User: A leucine sits on a loop of this target, a DUF306 domain-containing protein from Leucobacter, with a methionine and a tyrosine following it. How does the binder meet that stretch?

The target, possibly one domain of the protein: MNRSLRVLALSAALTGLLAFSACSSGDASVVGAWGAPDTRGEPSLVFEQDGSYSGNDGCNNVGGRWSEDGDSIDLGNMHSTLMYCEGVDTWLGLARSAELSGDTLTLLDEDGGEIGTLQRADG

The starting 94-residue minibinder: DEFRKKILEYFDQVLEYFKKNPEKLSEKYPNSGIASLENQIEDDPELAVRSLEVQIEMMEIALKNVESPEAKKFYERIIKMFKKRLEKYKKKLQ

Modelled complex:
Amino acid sequence: MNRSLRVLALSAALTGLLAFSACSSGDASVVGAWGAPDTRGEPSLVFEQDGSYSGNDGCNNVGGRWSEDGDSIDLGNMHSTLMYCEGVDTWLGLARSAELSGDTLTLLDEDGGEIGTLQRADG
Amino acid sequence: DEFRKKILEYFDQVLEYFKKNPEKLSEKYPNSGIASLENQIEDDPELAVRSLEVQIEMMEIALKNVESPEAKKFYERIIKMFKKRLEKYKKKLQ
């Protein structure tokens, strides 16, 4: 968001400062909740500032440690309780990395293939 | 060190239990003990290799004991992922 507006901010130092502060308030951070953590059978992740994450793939508890690698997020070797649940697509358990774009978190497998997305949760 | 040895013994005990009781793999928390140790495992290639070997073997046992094509695909996907990770860690030990 801020990078695309850098050219437009040349003429408004005060407005640019306020916009910069609002845009840099952590809105682009992966920290927080993603998906539907309160909905049974739906995938979700919660990222903590301490570098940990936890969640559920719709069936299994999942978790691990995360770090940033450029514009992507490395999920490490996600651990899981690895149960088969009939009728539940547990794709989240295959995630190795993620890409953050606004309110959408895109999950990628070990081959870099997109396996699904999660929306930033309200709270 | 002593914690490392105890973790390796735990992996062997888990595997022996499920070899004798393959139907128990569908019970709640079949891998929960190993999952709780993942932070200690990640930075130790020997522990990582053994953990993955045990988990692959457990998933292969589960694969043999399910009938549903959907369940077979689930375990096959996990086995493939674990085998790829296993090869990465084995290279670190060479």

Advisor: Its fifth helix lies against target Leu82, Met83, Tyr84 and Leu94, while a binder loop touches target Thr81 and Met83. All structures and effects here come from computation, not experiment. Each candidate makes replacements in the best design so far and is compared with it.

User: Would Glu38→Ser with Phe74→Arg strengthen the binder's grip?

Advisor: No, the predicted grip weakens greatly, and no reliable pose emerges. Binder Glu38 rests on target His79, and Phe74 covers target Leu82, Met83 and Tyr84. A charge probably suits that greasy patch poorly, though either replacement could be responsible.

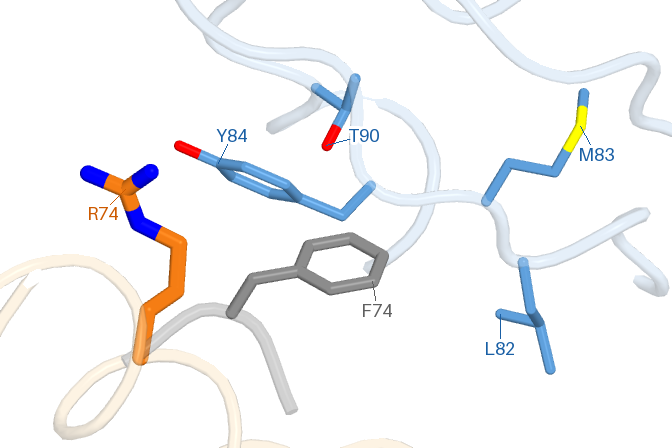
Phe74→Arg, overlaid on the earlier pose near target Leu82, Met83 and Tyr84, with the old side chain gray, the new orange and target residues blue. These views use one predicted model apiece and draw its polar contacts as dashes; a bond that most other predictions lack is treated as absent in the text.

User: Does Arg77→Val leave affinity intact?

Advisor: Yes, predicted affinity is about the same. Both side chains lean on target Leu94 from the fifth helix, so a nonpolar surface seems sufficient for that contact. The starting design stays.

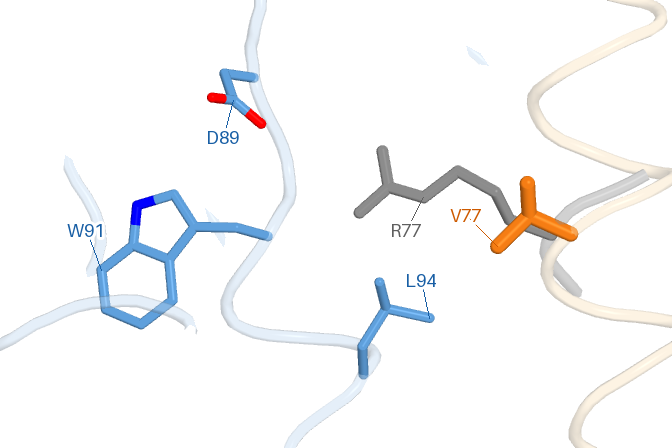
Arg77→Val beside target Asp89, Trp91 and Leu94.

User: Which way, if any, would Ile78→Ala with Arg85→Tyr move binding?

Advisor: Far downward in the prediction, with no trustworthy pose. In the fifth helix, Ile78 touches target Leu82, and Arg85 forms a salt bridge with target Glu110. Losing nonpolar bulk, positive charge or both could explain it.

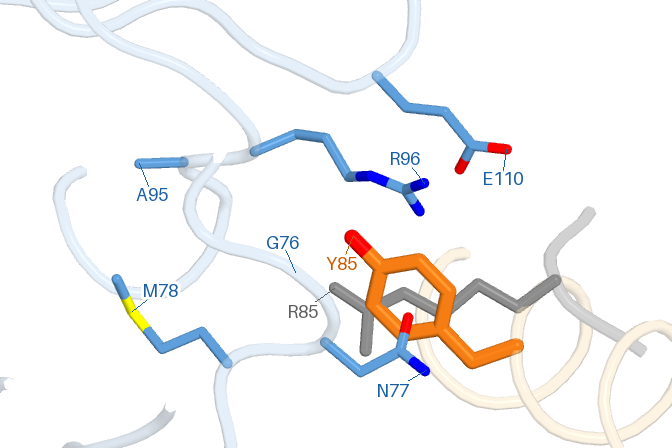
Arg85→Tyr near target Asn77 and Glu110.

User: Would Ser26→Asn with Glu67→Lys tighten the hold?

Advisor: Yes, modelled binding strengthens, and both are kept. Neither original residue has a steady target contact. Asn26, in the second helix, now hydrogen-bonds to the backbone of target Tyr84, while the loop residue Lys67 makes no lasting contact. Binder Arg77 also gains a salt bridge with target Asp89. The credit cannot be divided between the replacements.

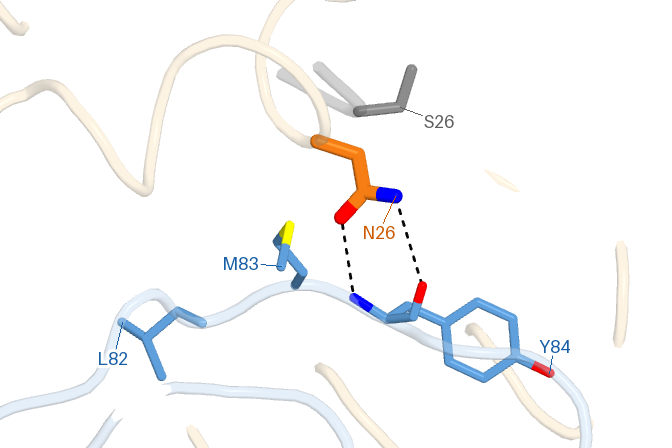
Ser26→Asn beside target Met83 and Tyr84.

User: Does affinity survive Asn26→Ser with Ala71→Val?

Advisor: No, computed affinity drops steeply and the pose is uncertain. The reversal removes the amide that reaches target Tyr84, and valine may crowd the spot where the small Ala71, in the fifth helix, meets that tyrosine.

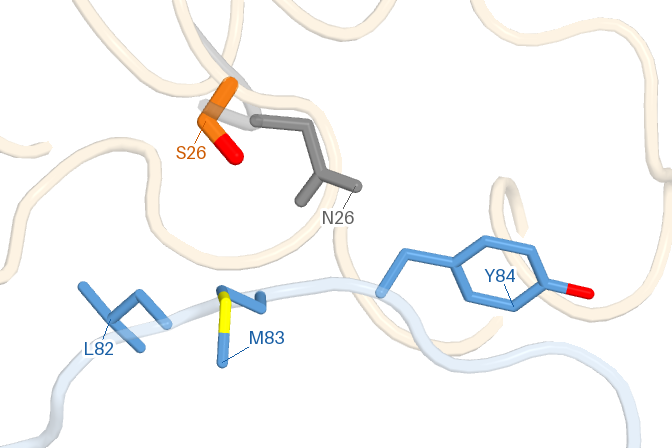
Asn26→Ser, overlaid on the earlier pose near target Met83 and Tyr84.

User: Where would Pro30→Trp with Glu42→Tyr take binding?

Advisor: Sharply downward, by prediction, with no dependable placement. Both are loop positions, but only Pro30 steadily touches the target, at Thr81 and Met83. Tryptophan may be too large there, or the loop may need proline's rigidity.

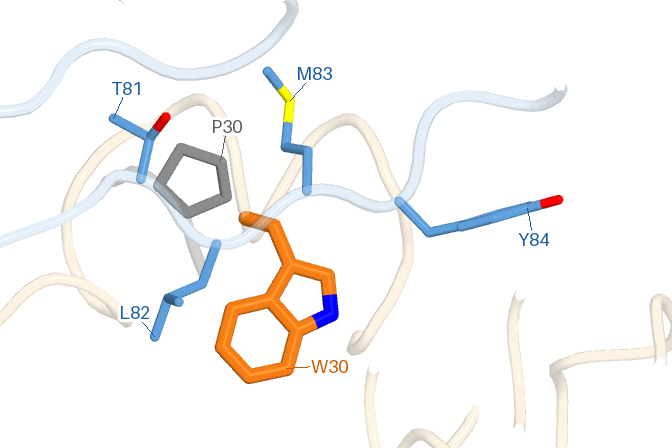
Pro30→Trp, overlaid on the earlier pose near target Thr81 and Met83.

User: Would Glu70→Arg improve the grip?

Advisor: No, the expected grip is much weaker. Glu70, in the fifth helix, lies near the like-charged target Glu86, so arginine looks attractive. But although it still touches target Tyr84, it loses glutamate's hydrogen bond to that residue, and the Asn26 bond and Arr77 salt bridge on the binder also go. A hydrogen-bond acceptor seems more useful here than a positive charge.

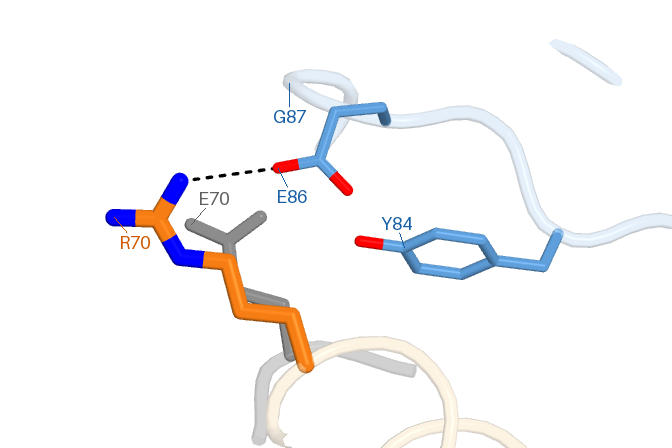
Glu70→Arg beside target Tyr84, Glu86 and Gly87.

User: Is affinity preserved with Tyr29→Trp and Arg85→Val?

Advisor: No, predicted affinity falls heavily, without a credible pose. The binder's loop residue Tyr29 rests on target Leu82, where a larger ring may not fit. Valine also cannot replace the salt bridge from Arg85 to target Glu110.

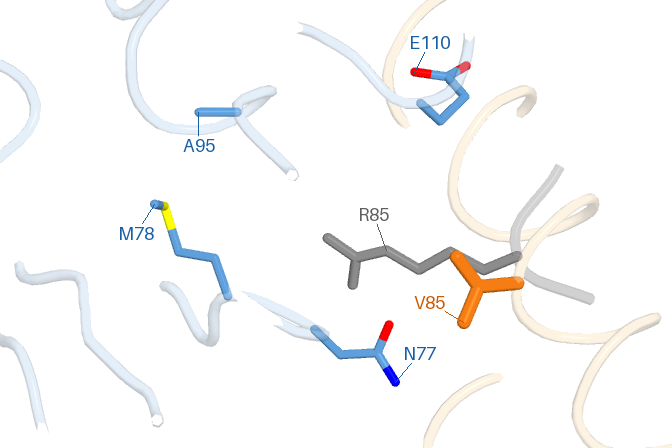
Arg85→Val near target Asn77 and Glu110.

User: How would Tyr29→Leu with Phe74→Arg shift binding?

Advisor: Far downward in the model, and the pose is unresolved. Both replacements remove aromatic rings from target Leu82. Arginine at binder position 74 again accompanies a large loss, but again it does not come alone.

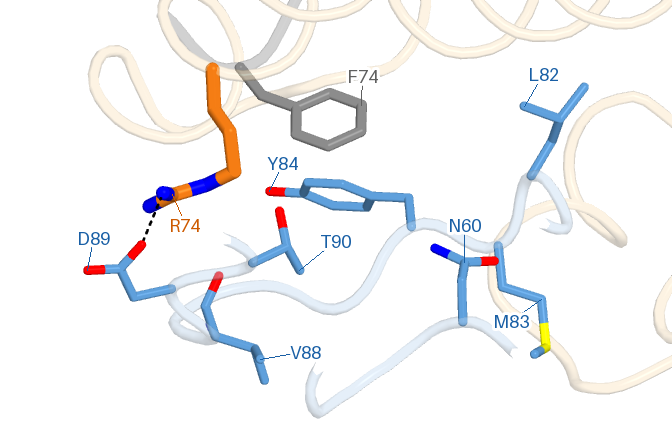
Phe74→Arg near target Leu82, Met83 and Tyr84.

User: Would Asn26→Trp with Gln55→Phe strengthen binding?

Advisor: No, predicted binding is much weaker, with no convincing pose. Asn26 bonds to the backbone of target Tyr84, and Gln55, in the fourth helix, only grazes target Leu82. Large rings may crowd either spot.

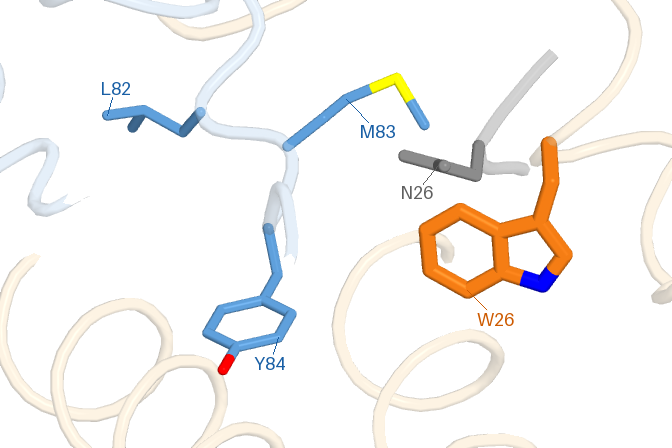
Asn26→Trp near target Met83 and Tyr84.

User: Does Glu38→Gln with Ser68→Lys leave affinity unchanged?

Advisor: No, computed affinity actually increases, and both carry forward. In the third helix, Glu38 only brushes target Asn77 in this design, whereas neutral Gln38 settles against target His79. The loop's Ser68 skims target Tyr84, whereas Lys68 reaches target Glu86 for a salt bridge. Binder Asn31 also gains a hydrogen bond to the backbone of target Ser80. The Asn26 bond disappears, so it seems dispensable.

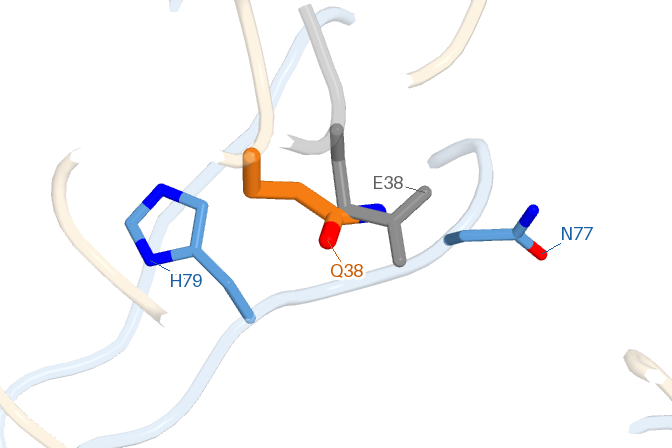
Glu38→Gln beside target Asn77 and His79.

User: In what direction would Asp43→Ala with Arg85→His move binding?

Advisor: Strongly downward, as predicted. The loop's Asp43 gives up a salt bridge with target Arg65. His85 hydrogen-bonds to target Asn77 and Glu110 but loses arginine's bond to the backbone of target Met78, and binder Tyr89 lets go of target Asn77. The new contacts apparently fail to compensate.

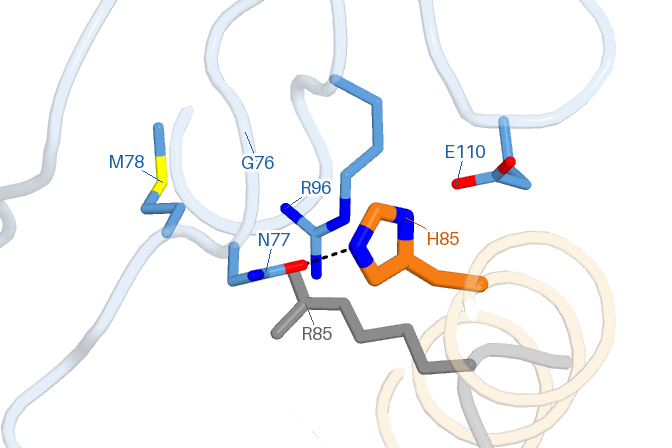
Arg85→His near target Asn77, Met78 and Glu110.

User: Would Asn31→Leu give a firmer grip?

Advisor: No, the modelled grip loosens greatly. Leucine still touches target Thr81 and Leu82, but the loop loses its hydrogen bonds to the backbones of target Ser80 and Thr81. Neighbouring binder residues Tyr29 and Pro30 lose contacts too, suggesting that asparagine's amide positions the whole loop.

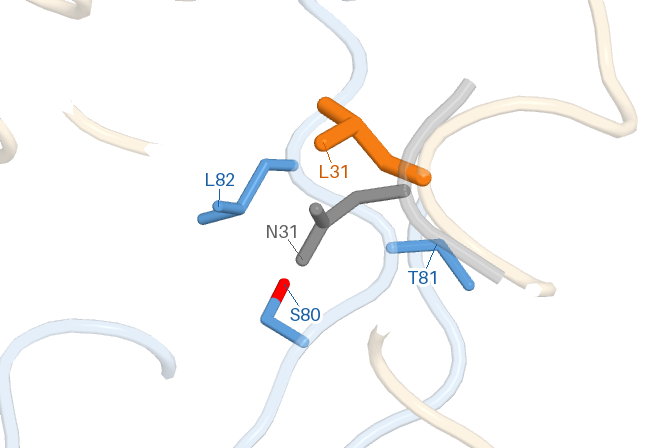
Asn31→Leu beside target Ser80, Thr81 and Leu82.

User: Does affinity hold with Asn31→Thr and Gln55→Gly?

Advisor: No, expected affinity drops a long way. Threonine is polar but shorter, and it hardly reaches target Thr81, making none of asparagine's hydrogen bonds. Glycine removes a faint contact with target Leu82 and may also destabilise the fourth helix.

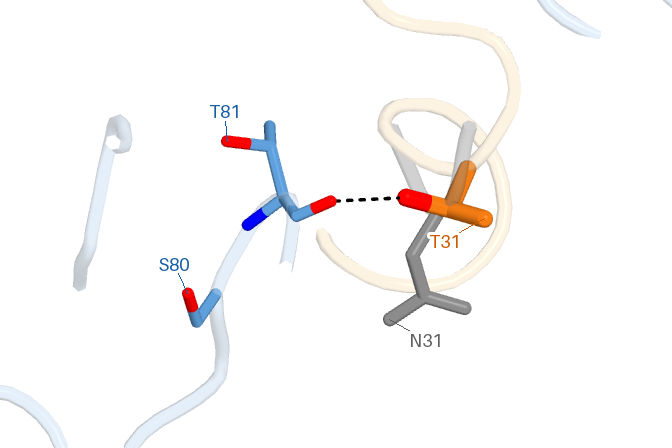
Asn31→Thr near target Ser80 and Thr81, with the old binder overlaid on the new pose.

User: Which way would Ile78→Asn move binding?

Advisor: Far downward, according to the prediction. Isoleucine packs against target Leu82, while asparagine merely grazes target Leu94. Binder Pro30 and Asn31 also lose contacts. A polar amide is probably a poor partner for these leucines.

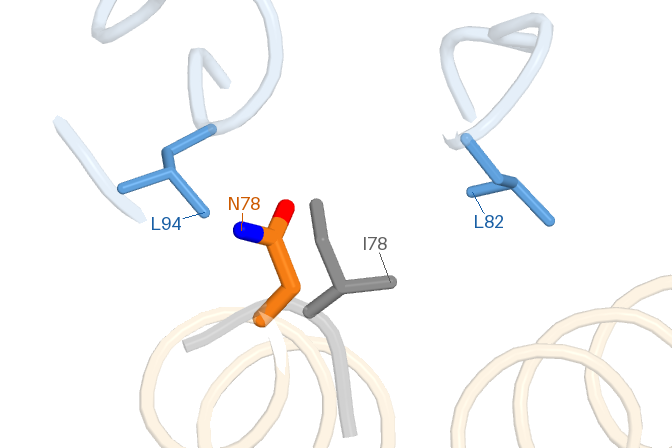
Ile78→Asn near target Leu82 and Leu94.

User: Would Ile7→Ala with Phe74→Tyr strengthen the hold?

Advisor: No, the predicted hold weakens. Tyr74 adds a hydrogen bond to the backbone of target Met83 and still touches target Tyr84, but loses target Leu82, perhaps a poor trade. Position 7, in the first helix, has no steady target contact either way, though alanine could affect the fold.

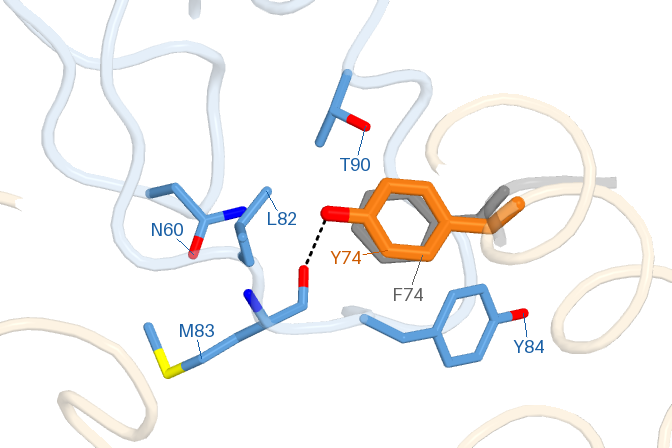
Phe74→Tyr beside target Leu82, Met83 and Tyr84.

User: Is affinity intact after Pro30→Leu with Lys88→Ile?

Advisor: No, computed affinity falls sharply and no reliable pose remains. Isoleucine removes a fifth-helix charge near the like-charged target Arg96, which might be expected to help. Pro30 fits against target Leu82 and Met83, so its loss is the likelier cause, though that is not isolated.

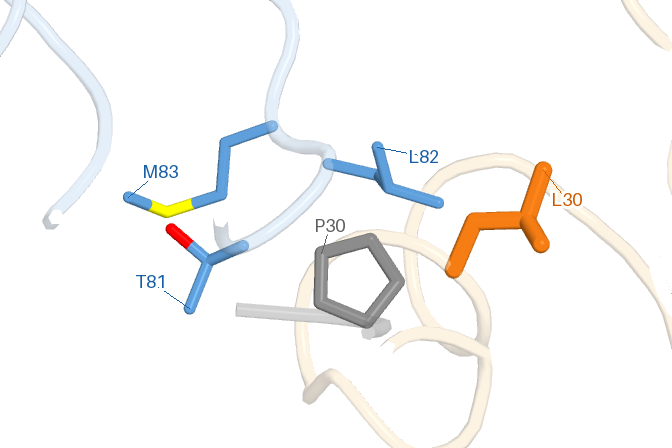
Pro30→Leu near target Thr81, Leu82 and Met83.

User: Where, if anywhere, would Gln13→Lys move binding?

Advisor: Upward in the prediction, and it is kept. Neither side chain at this first-helix position steadily touches the target, so the contacts do not explain the gain.

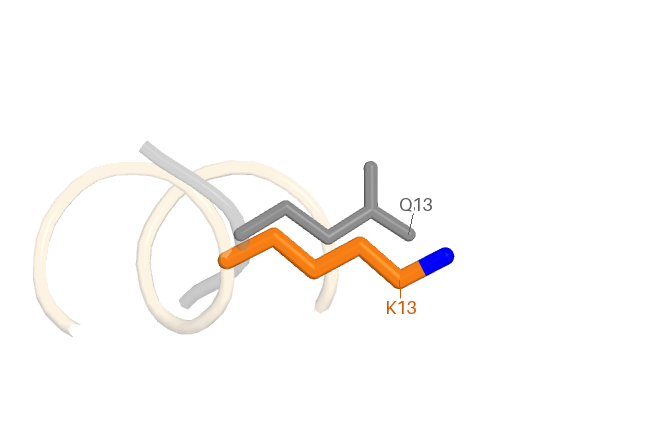
Gln13→Lys, with no target residue close enough to draw.

User: Which design comes out best overall?

Advisor: The one carrying Gln13→Lys, Ser26→Asn, Glu38→Gln, Glu67→Lys and Ser68→Lys. Its predicted binding is far better than the starting design's, and its interface is modelled with confidence.

Its sequence: DEFRKKILEYFDKVLEYFKKNPEKLNEKYPNSGIASLQNQIEDDPELAVRSLEVQIEMMEIALKNVKKPEAKKFYERIIKMFKKRLEKYKKKLQ

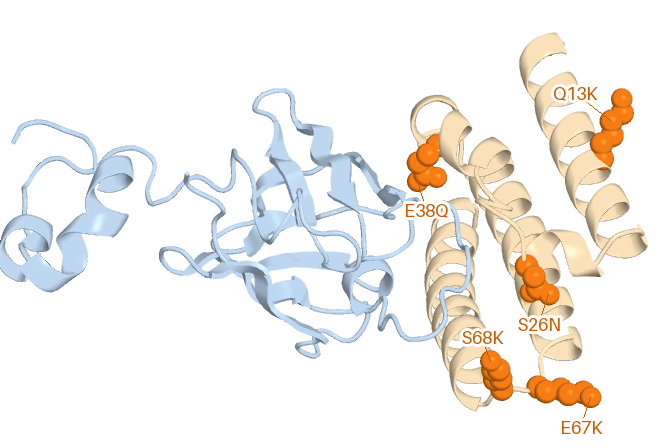
The final complex, with the target pale blue, the binder pale orange and side chains that differ from the start as orange spheres.

User: What does this target want from a binder?

Advisor: The predictions favor nonpolar cover for target Leu82, Met83 and Tyr84, supplied by binder Phe74, Ile78, Tyr29, Pro30 and the small Ala71. Around that patch they favor well-placed hydrogen bonds: binder Asn31 to the backbones of target Ser80 and Thr81, and binder Glu70 to target Tyr84.

At the edges, the best design pairs binder Lys68, Arg77, Lys84 and Arg85 with target Glu86, Asp89, Asp111 and Glu110, respectively, and sets neutral Gln38 against target His79. Binder position 77 also tolerates valine in the starting design.

The clearest things to avoid, each seen alone, are leucine at binder position 31, arginine at 70 and asparagine at 78. Replacing Tyr29, Pro30, Phe74 or Arg85 also looks unfavorable, though that evidence comes only from paired replacements.